The target is the chitin-binding type-4 domain of CbpD, a chitin-binding protein from Pseudomonas aeruginosa. The site combines a helical patch of aromatic and polar side chains with neighboring strands and loops, and the binder is a 92-residue helical minibinder. All structures and effects described here come from computation, and none has been measured in the lab.

Target sequence: HGSMETPPSRVYGCFLEGPENPKSAACKAAVAAGGTQALYDWNGVNQGNANGNHQAVVPDGQLCGAGKALFKGLNLARSDWPSTAIAPDASGNFQFVYKASAPHATRYFDFYITKDGYNPEKPLAWSDLEPAPFCSITSVKLENGTYRMNCPLPQGKTGKHVIYNVWQRSDSPEAFYACIDVS

Starting binder: GITIDDIVAKFNDPETEKKVKKKLTAIKSILKQIYYLFQYFVEDYFQNTSGKSKKEIFNDFVIMLQNLLQELKQNIKELIKIIKDYLKRQSQ

Predicted structure:
Amino acid sequence: HGSMETPPSRVYGCFLEGPENPKSAACKAAVAAGGTQALYDWNGVNQGNANGNHQAVVPDGQLCGAGKALFKGLNLARSDWPSTAIAPDASGNFQFVYKASAPHATRYFDFYITKDGYNPEKPLAWSDLEPAPFCSITSVKLENGTYRMNCPLPQGKTGKHVIYNVWQRSDSPEAFYACIDVS
Amino acid sequence: GITIDDIVAKFNDPETEKKVKKKLTAIKSILKQIYYLFQYFVEDYFQNTSGKSKKEIFNDFVIMLQNLLQELKQNIKELIKIIKDYLKRQSQ
Repeated sequence: HGSMETPPSRVYGCFLEGPENPKSAACKAAVAAGGTQALYDWNGVNQGNANGNHQAVVPDGQLCGAGKALFKGLNLARSDWPSTAIAPDASGNFQFVYKASAPHATRYFDFYITKDGYNPEKPLAWSDLEPAPFCSITSVKLENGTYRMNCPLPQGKTGKHVIYNVWQRSDSPEAFYACIDVS
Repeated sequence: GITIDDIVAKFNDPETEKKVKKKLTAIKSILKQIYYLFQYFVEDYFQNTSGKSKKEIFNDFVIMLQNLLQELKQNIKELIKIIKDYLKRQSQ
């Protein structure tokens, strides 16, 4: 169980605003659509039977909620989701920090990014993501309840994008999903 | 019912009210996370919604609960310190 802490995932960012009275219009809309439980359960955006076949278990338009009714508020097609400005370091890398409230053996963390011309006012579909991940991490070390992962950032991306993070366990078919709103 | 705002108003000290409100809000959030963790555990353990073994479901529940209980303990300790500091000022 977990989600992205740095940059905060959509669900974790809304949780940090406070589920009972979120500050941003997008997080308020997410609570109105799906309730507060989804934000308290920020580490549970998962599919128990993915087994590497993510498109079979997470439908188009439901990527951010992992196809689960509890998380349907995360799927809202809005241009005003709070986003984190990210930039590569001198080596072209960025360190993603994943908060693992229950650590697991890892097959991979895959990081996808939306294609150029991505329209945030339409439901996010698998075809809106670049077909290959820009980063795939297969070995992680748990440090202070987090996995820290250094990834090269994709070149030539400007404006608002979604990074779609997929954590596939090696010892179970279970996978965890996160939308990460960046600019 | 009694709200957090009702409770903190009793201190009649804006700095103490702010600090106590922050800690009570955090404690309430942690208690809600614990409640939903129990709900998820019961649901998954008896209905096998995750596809995990019962042993794994219980082990994950224990790890997550232990982490939340440590957060709760820390916030309660900080709340007690705020109240002790307030009472010390009132006794002068």

At the start, the binder's second helix lays K32, Q33 and Y36 across the target's F15, E20, Q37 and Y40. The binder has a Y40 of its own, which rests against target H1. From the third helix, M64 and N67 meet the strand around target S101, while E56 pairs with target R169. Each mutant is made from, and compared with, the best design so far, called the parent sequence.

Does Q39->L hurt binding?

Prediction: Yes, binding weakens. Binder Q39, in the second helix, only grazes target Q37, and leucine finds no lasting partner. Elsewhere, binder D60 settles against target A102, but binder N67 loses its hydrogen bond to the backbone of target S101. That loss may contribute, with the added hydrophobic surface bringing little in return. Q39 stays.

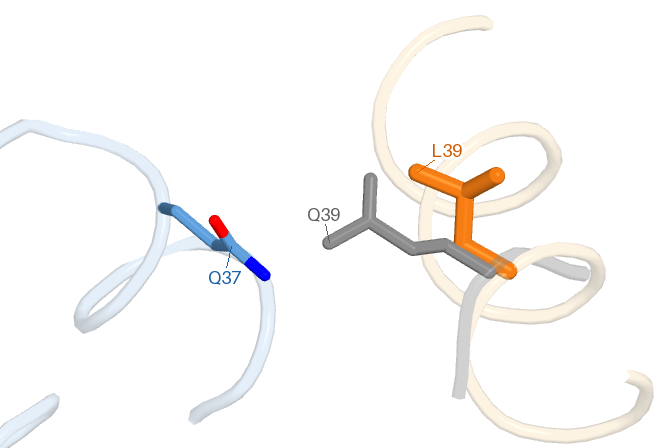
The Q39->L swap beside target Q37, with the old side chain in gray, the new one in orange and the target in blue. Throughout, dashed lines are the polar contacts of just the one model drawn; a bond that most other predictions lack is treated as absent in the text.

How does S29->T affect affinity for the target?

Prediction: There is no discernible effect. Serine at this second-helix position brushes target F15 and Y40. Threonine, with its extra methyl group, packs against both rings, and a salt bridge appears between binder E71 and target K99. The added contacts bring no clear benefit, so the parent sequence is unchanged.

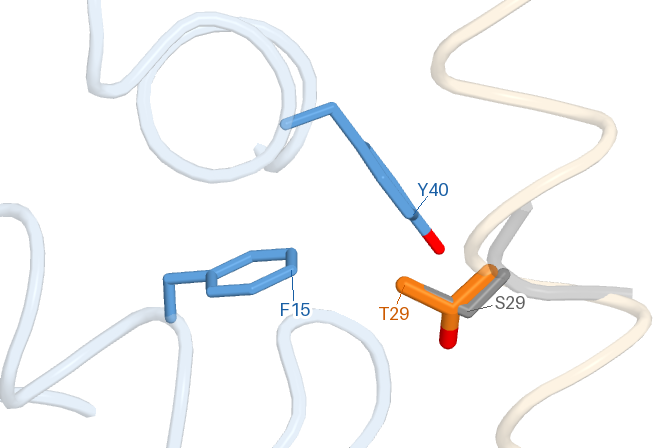
The S29->T swap with target F15 and Y40.

Is the M64->L mutant a tighter or a looser binder than the parent sequence?

Prediction: Much looser. Binder M64 nestles against target H1, S101 and A102, whereas the leucine mutant cannot be placed on the target with confidence. A branched side chain may fit less easily than flexible methionine in this sequence, but such an uncertain pose cannot show the cause. Methionine is kept.

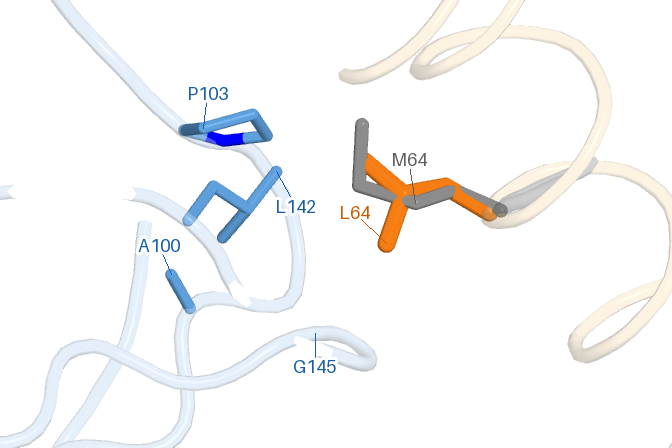
The M64->L swap, with the old binder laid onto the new pose, and target A100, P103, L142 and G145.

True or false: K88->I makes the binder weaker.

Prediction: False; binding barely shifts. Position 88 lies near the end of the binder's third helix, where neither lysine nor isoleucine keeps contact with the target. That probably explains why losing the charge matters so little. The swap is dropped.

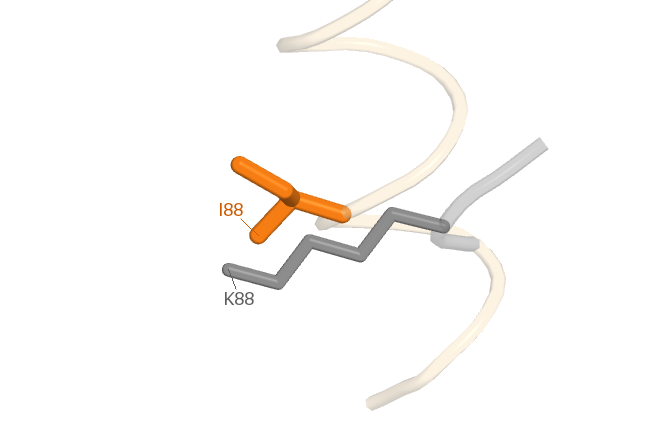
The K88->I swap, with no target residue close enough to draw.

Does Y36->L weaken the binder's hold?

Prediction: No, binding is essentially unchanged. Leucine covers target Q37 and Y40 from the second helix, as tyrosine does, suggesting that this contact needs no aromatic ring. Binder Y40 gains a hydrogen bond to target Q37 and packing against target D41, while binder K32 loses its salt bridge to target E20. These changes may offset one another, and Y36 stays.

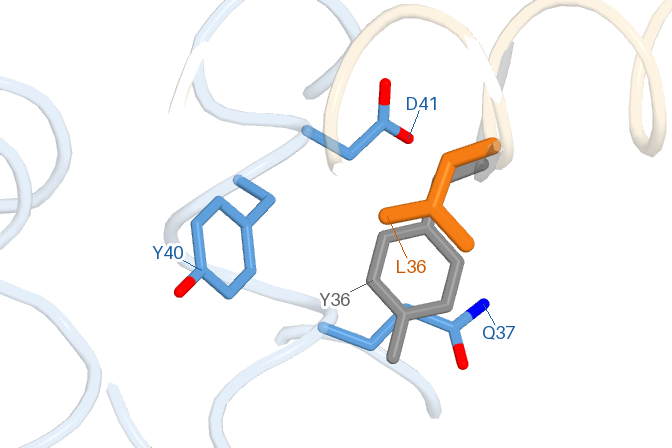
The Y36->L swap with target Q37, Y40 and D41.

What does E56->D do to affinity?

Prediction: Affinity increases slightly. Aspartate is one methylene shorter but preserves the salt bridge from the third helix to target R169. Its nearest acidic neighbor on the target changes from D171 to E174, so some repulsion probably remains. The shorter reach may suit this charged patch, though the contacts do not settle why. D56 enters the parent sequence.

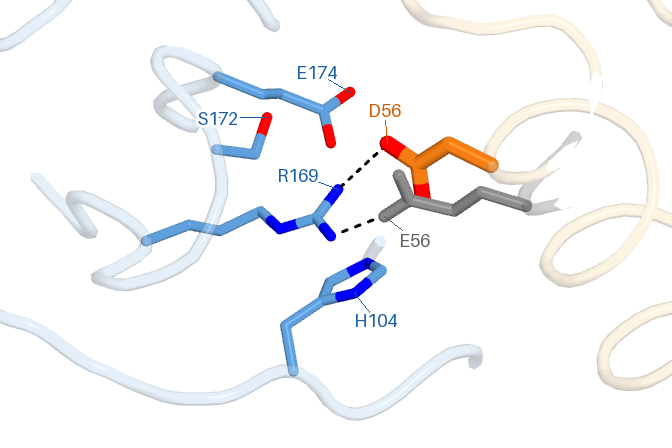
The E56->D swap with target H104, R169, S172 and E174.

Relative to that new parent sequence, does K52->Q bind more tightly or more loosely?

Prediction: Slightly more tightly. In the parent sequence, this binder loop lysine lies against target E174 and forms a salt bridge with it. Glutamine gives that up and hydrogen bonds to target R169. A neutral, polar side chain may be more comfortable than a positive one so near an arginine. Q52 is carried forward.

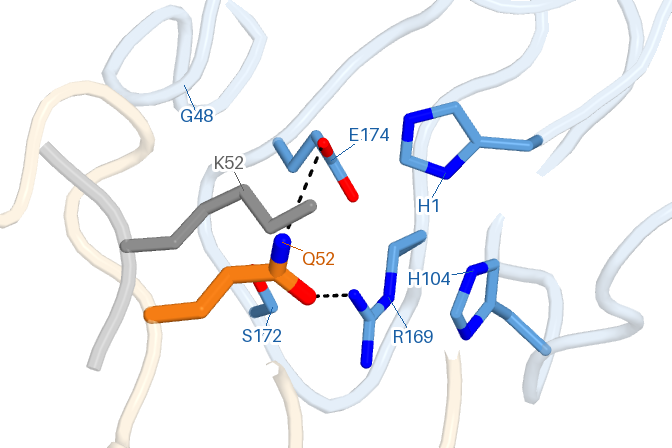
The K52->Q swap with target H1, G48, H104, R169, S172 and E174.

True or false: M64->S weakens binding.

Prediction: True, it becomes weaker. Serine loses methionine's contact with target H1 and scarcely reaches target S101 and A102. Binder Q33 gains a hydrogen bond to target W42, but that apparently cannot make up for the space left by a small, polar side chain. M64 remains.

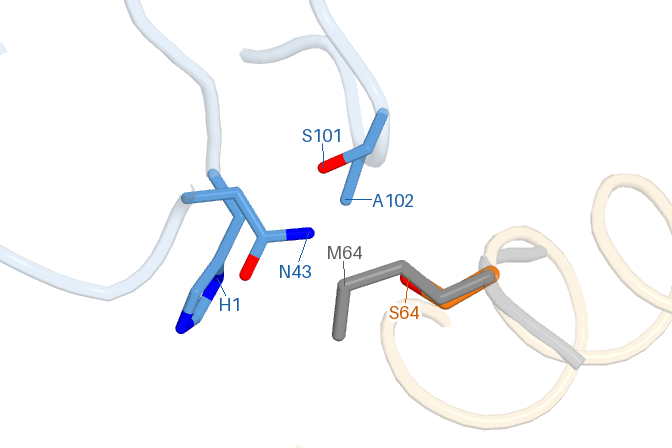
The M64->S swap with target H1, N43, S101 and A102.

Is S29->D harmful to binding?

Prediction: Yes, it hurts. Aspartate presses against target F15 and Y40, which serine only skims. Since threonine is tolerated against the same rings, the likely problem is the cost of partly burying a charge.

The rest of the interface shifts too. Binder Q33, I63 and E71 gain interactions with target W42, A102 and K99, respectively. Meanwhile, binder K32 loses its salt bridge to target E20, and binder Y40 and D60 stop packing against target H1 and A102. The parent sequence keeps serine.

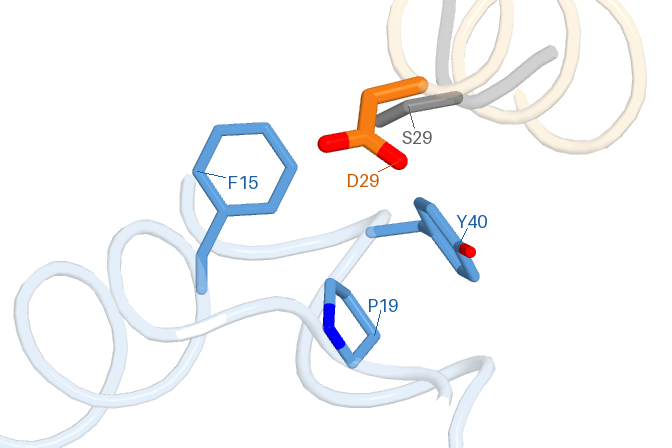
The S29->D swap with target F15, P19 and Y40.

How does M64->L affect affinity now that the parent sequence carries Q52 and D56?

Prediction: Affinity is about the same. Leucine here meets the same target residues as methionine: H1, S101 and A102. Binder Q52 gains a hydrogen bond to the backbone of target G48 and binder I63 reaches target A102, while binder Y40 leaves target H1. The contrast with the earlier leucine mutant suggests that tolerance for a swap depends on the surrounding sequence. With no gain, methionine stays.

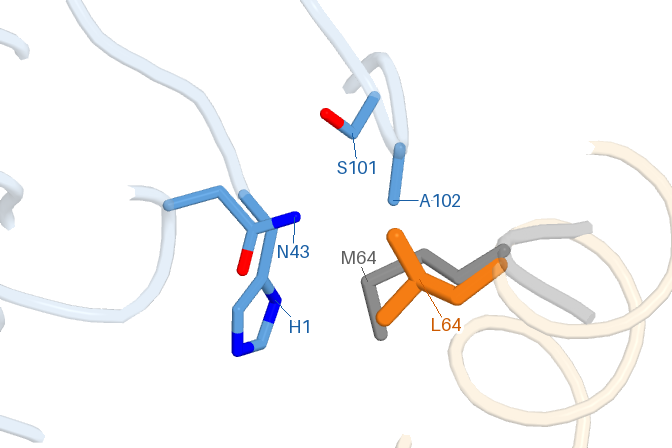
The M64->L swap with target H1, N43, S101 and A102.

Is I82->A + K84->E tighter or looser than the parent sequence?

Prediction: Neither; affinity roughly matches. Both positions are in the binder's third helix and have no stable contact with the target before or after. Elsewhere, binder Q52 hydrogen bonds to the backbone of target G48 and binder D60 to target H104, while binder Y40 loses its packing against target H1. Neither swap is kept.

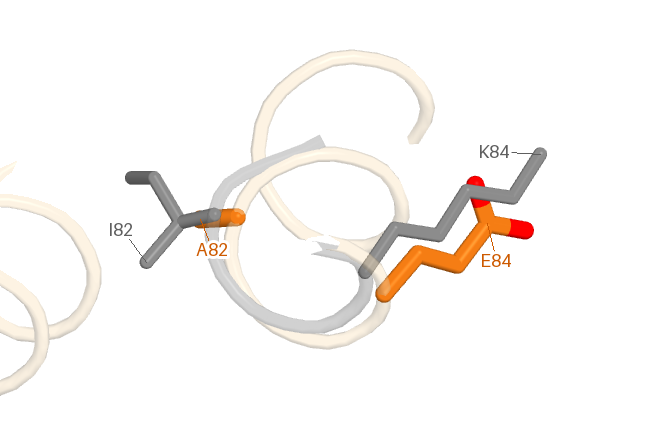
The I82->A + K84->E swaps, with no target residue near enough to show.

True or false: Y40->N in the binder loosens its grip on the target.

Prediction: False, it becomes a stronger binder. The tyrosine leans on target H1, whereas asparagine hydrogen bonds to target D41. Further hydrogen bonds appear from binder Q33 to target W42, binder Q52 to the backbone of target G48, and binder D60 to target H104.

Each of those further bonds also turns up in mutants that bring no improvement, so none seems sufficient alone. A compact amide may suit the target's aspartate while letting the rest of the interface settle. N40 joins the parent sequence.

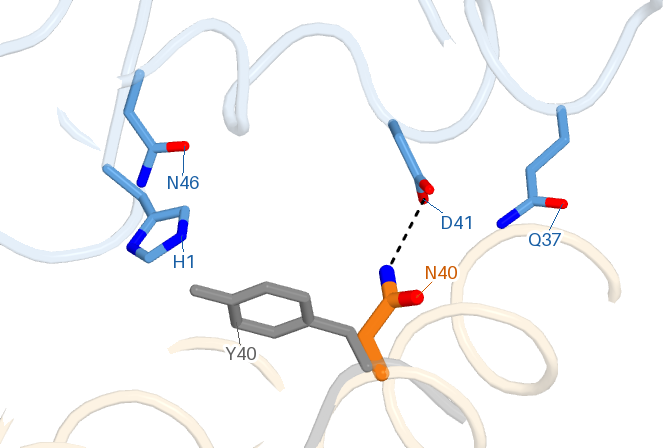
The binder's Y40->N swap with target H1, Q37, D41 and N46.

Does V8->A + K28->R hurt binding?

Prediction: No, it helps slightly. Position 8, in the binder's first helix, has no steady target partner as either valine or alanine. In the second helix, K28 also lacks one, but arginine packs against target E20. That contact is a plausible contributor, although the swaps come together and neither can take the credit alone. Both are carried forward.

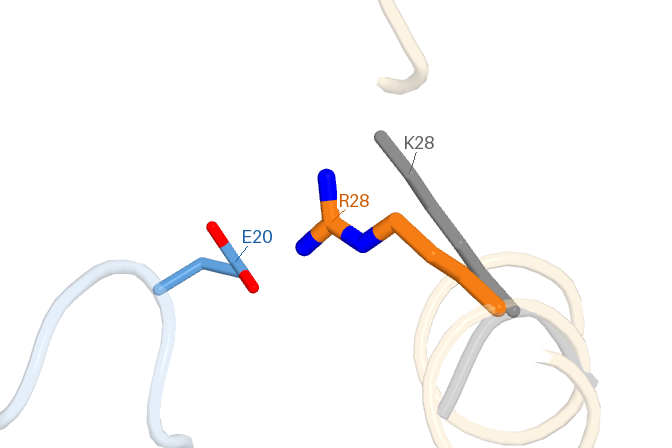
The K28->R swap with target E20.

What is the effect of N40->T + Q52->Y on affinity?

Prediction: Affinity decreases. Threonine hardly reaches target D41, so asparagine's hydrogen bond is gone. Tyrosine keeps the loop's packing against target E174 but loses glutamine's hydrogen bonds to target S172 and the G48 backbone. Binder Q39 gains a hydrogen bond to target Q37, and binder D56 no longer sits near the like charge of target E174, yet these changes apparently fall short. The lost hydrogen bonds are the likely cost, though either swap or both could be responsible. Neither is kept.

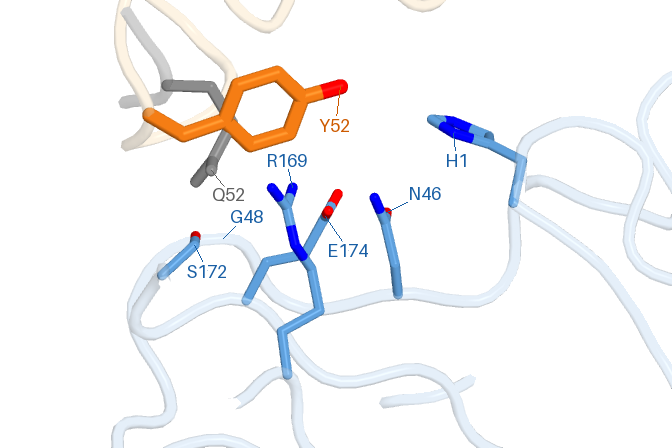
The Q52->Y swap with target H1, N46, G48, R169, S172 and E174.

The best design overall carries V8->A + K28->R + Y40->N + K52->Q + E56->D. Its modelled interface is confident, and it is predicted to bind far better than the starting design, even though most of the steps are slight.

Final binder: GITIDDIAAKFNDPETEKKVKKKLTAIRSILKQIYYLFQNFVEDYFQNTSGQSKKDIFNDFVIMLQNLLQELKQNIKELIKIIKDYLKRQSQ

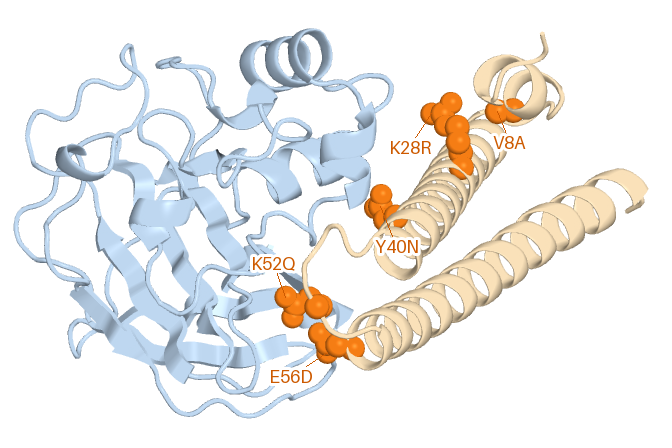
The whole final complex, with the target in pale blue, the binder in pale orange and the side chains that differ from the start as orange spheres.

Against the target's helical patch, the predictions favor a second helix that combines packing with well-placed polar groups. Binder Q33 covers target F15 and Y40 and hydrogen bonds to W42, while binder position 36 packs with either tyrosine or leucine. Binder K32 and R28 offer long, positive side chains to target E20. At binder position 40, asparagine bonded to target D41 is preferred over tyrosine.

Across the target's strands and loops, the predictions favor a neutral amide at binder position 52, within reach of target G48 and S172, and a short acid at 56 for target R169. Binder D60 hydrogen bonds to target H1 and H104, and binder N67 to the backbone of target S101, though neither is varied here. Binder position 64 calls for a sizable hydrophobic side chain against target H1, S101 and A102, with methionine more dependable than leucine.

In the binder, the predictions argue against serine at 64, aspartate at 29, leucine at 39, and trading the amides at 40 and 52 together for threonine and tyrosine. The swaps at 82, 84 and 88, which lie off the interface, leave predicted binding about where it is.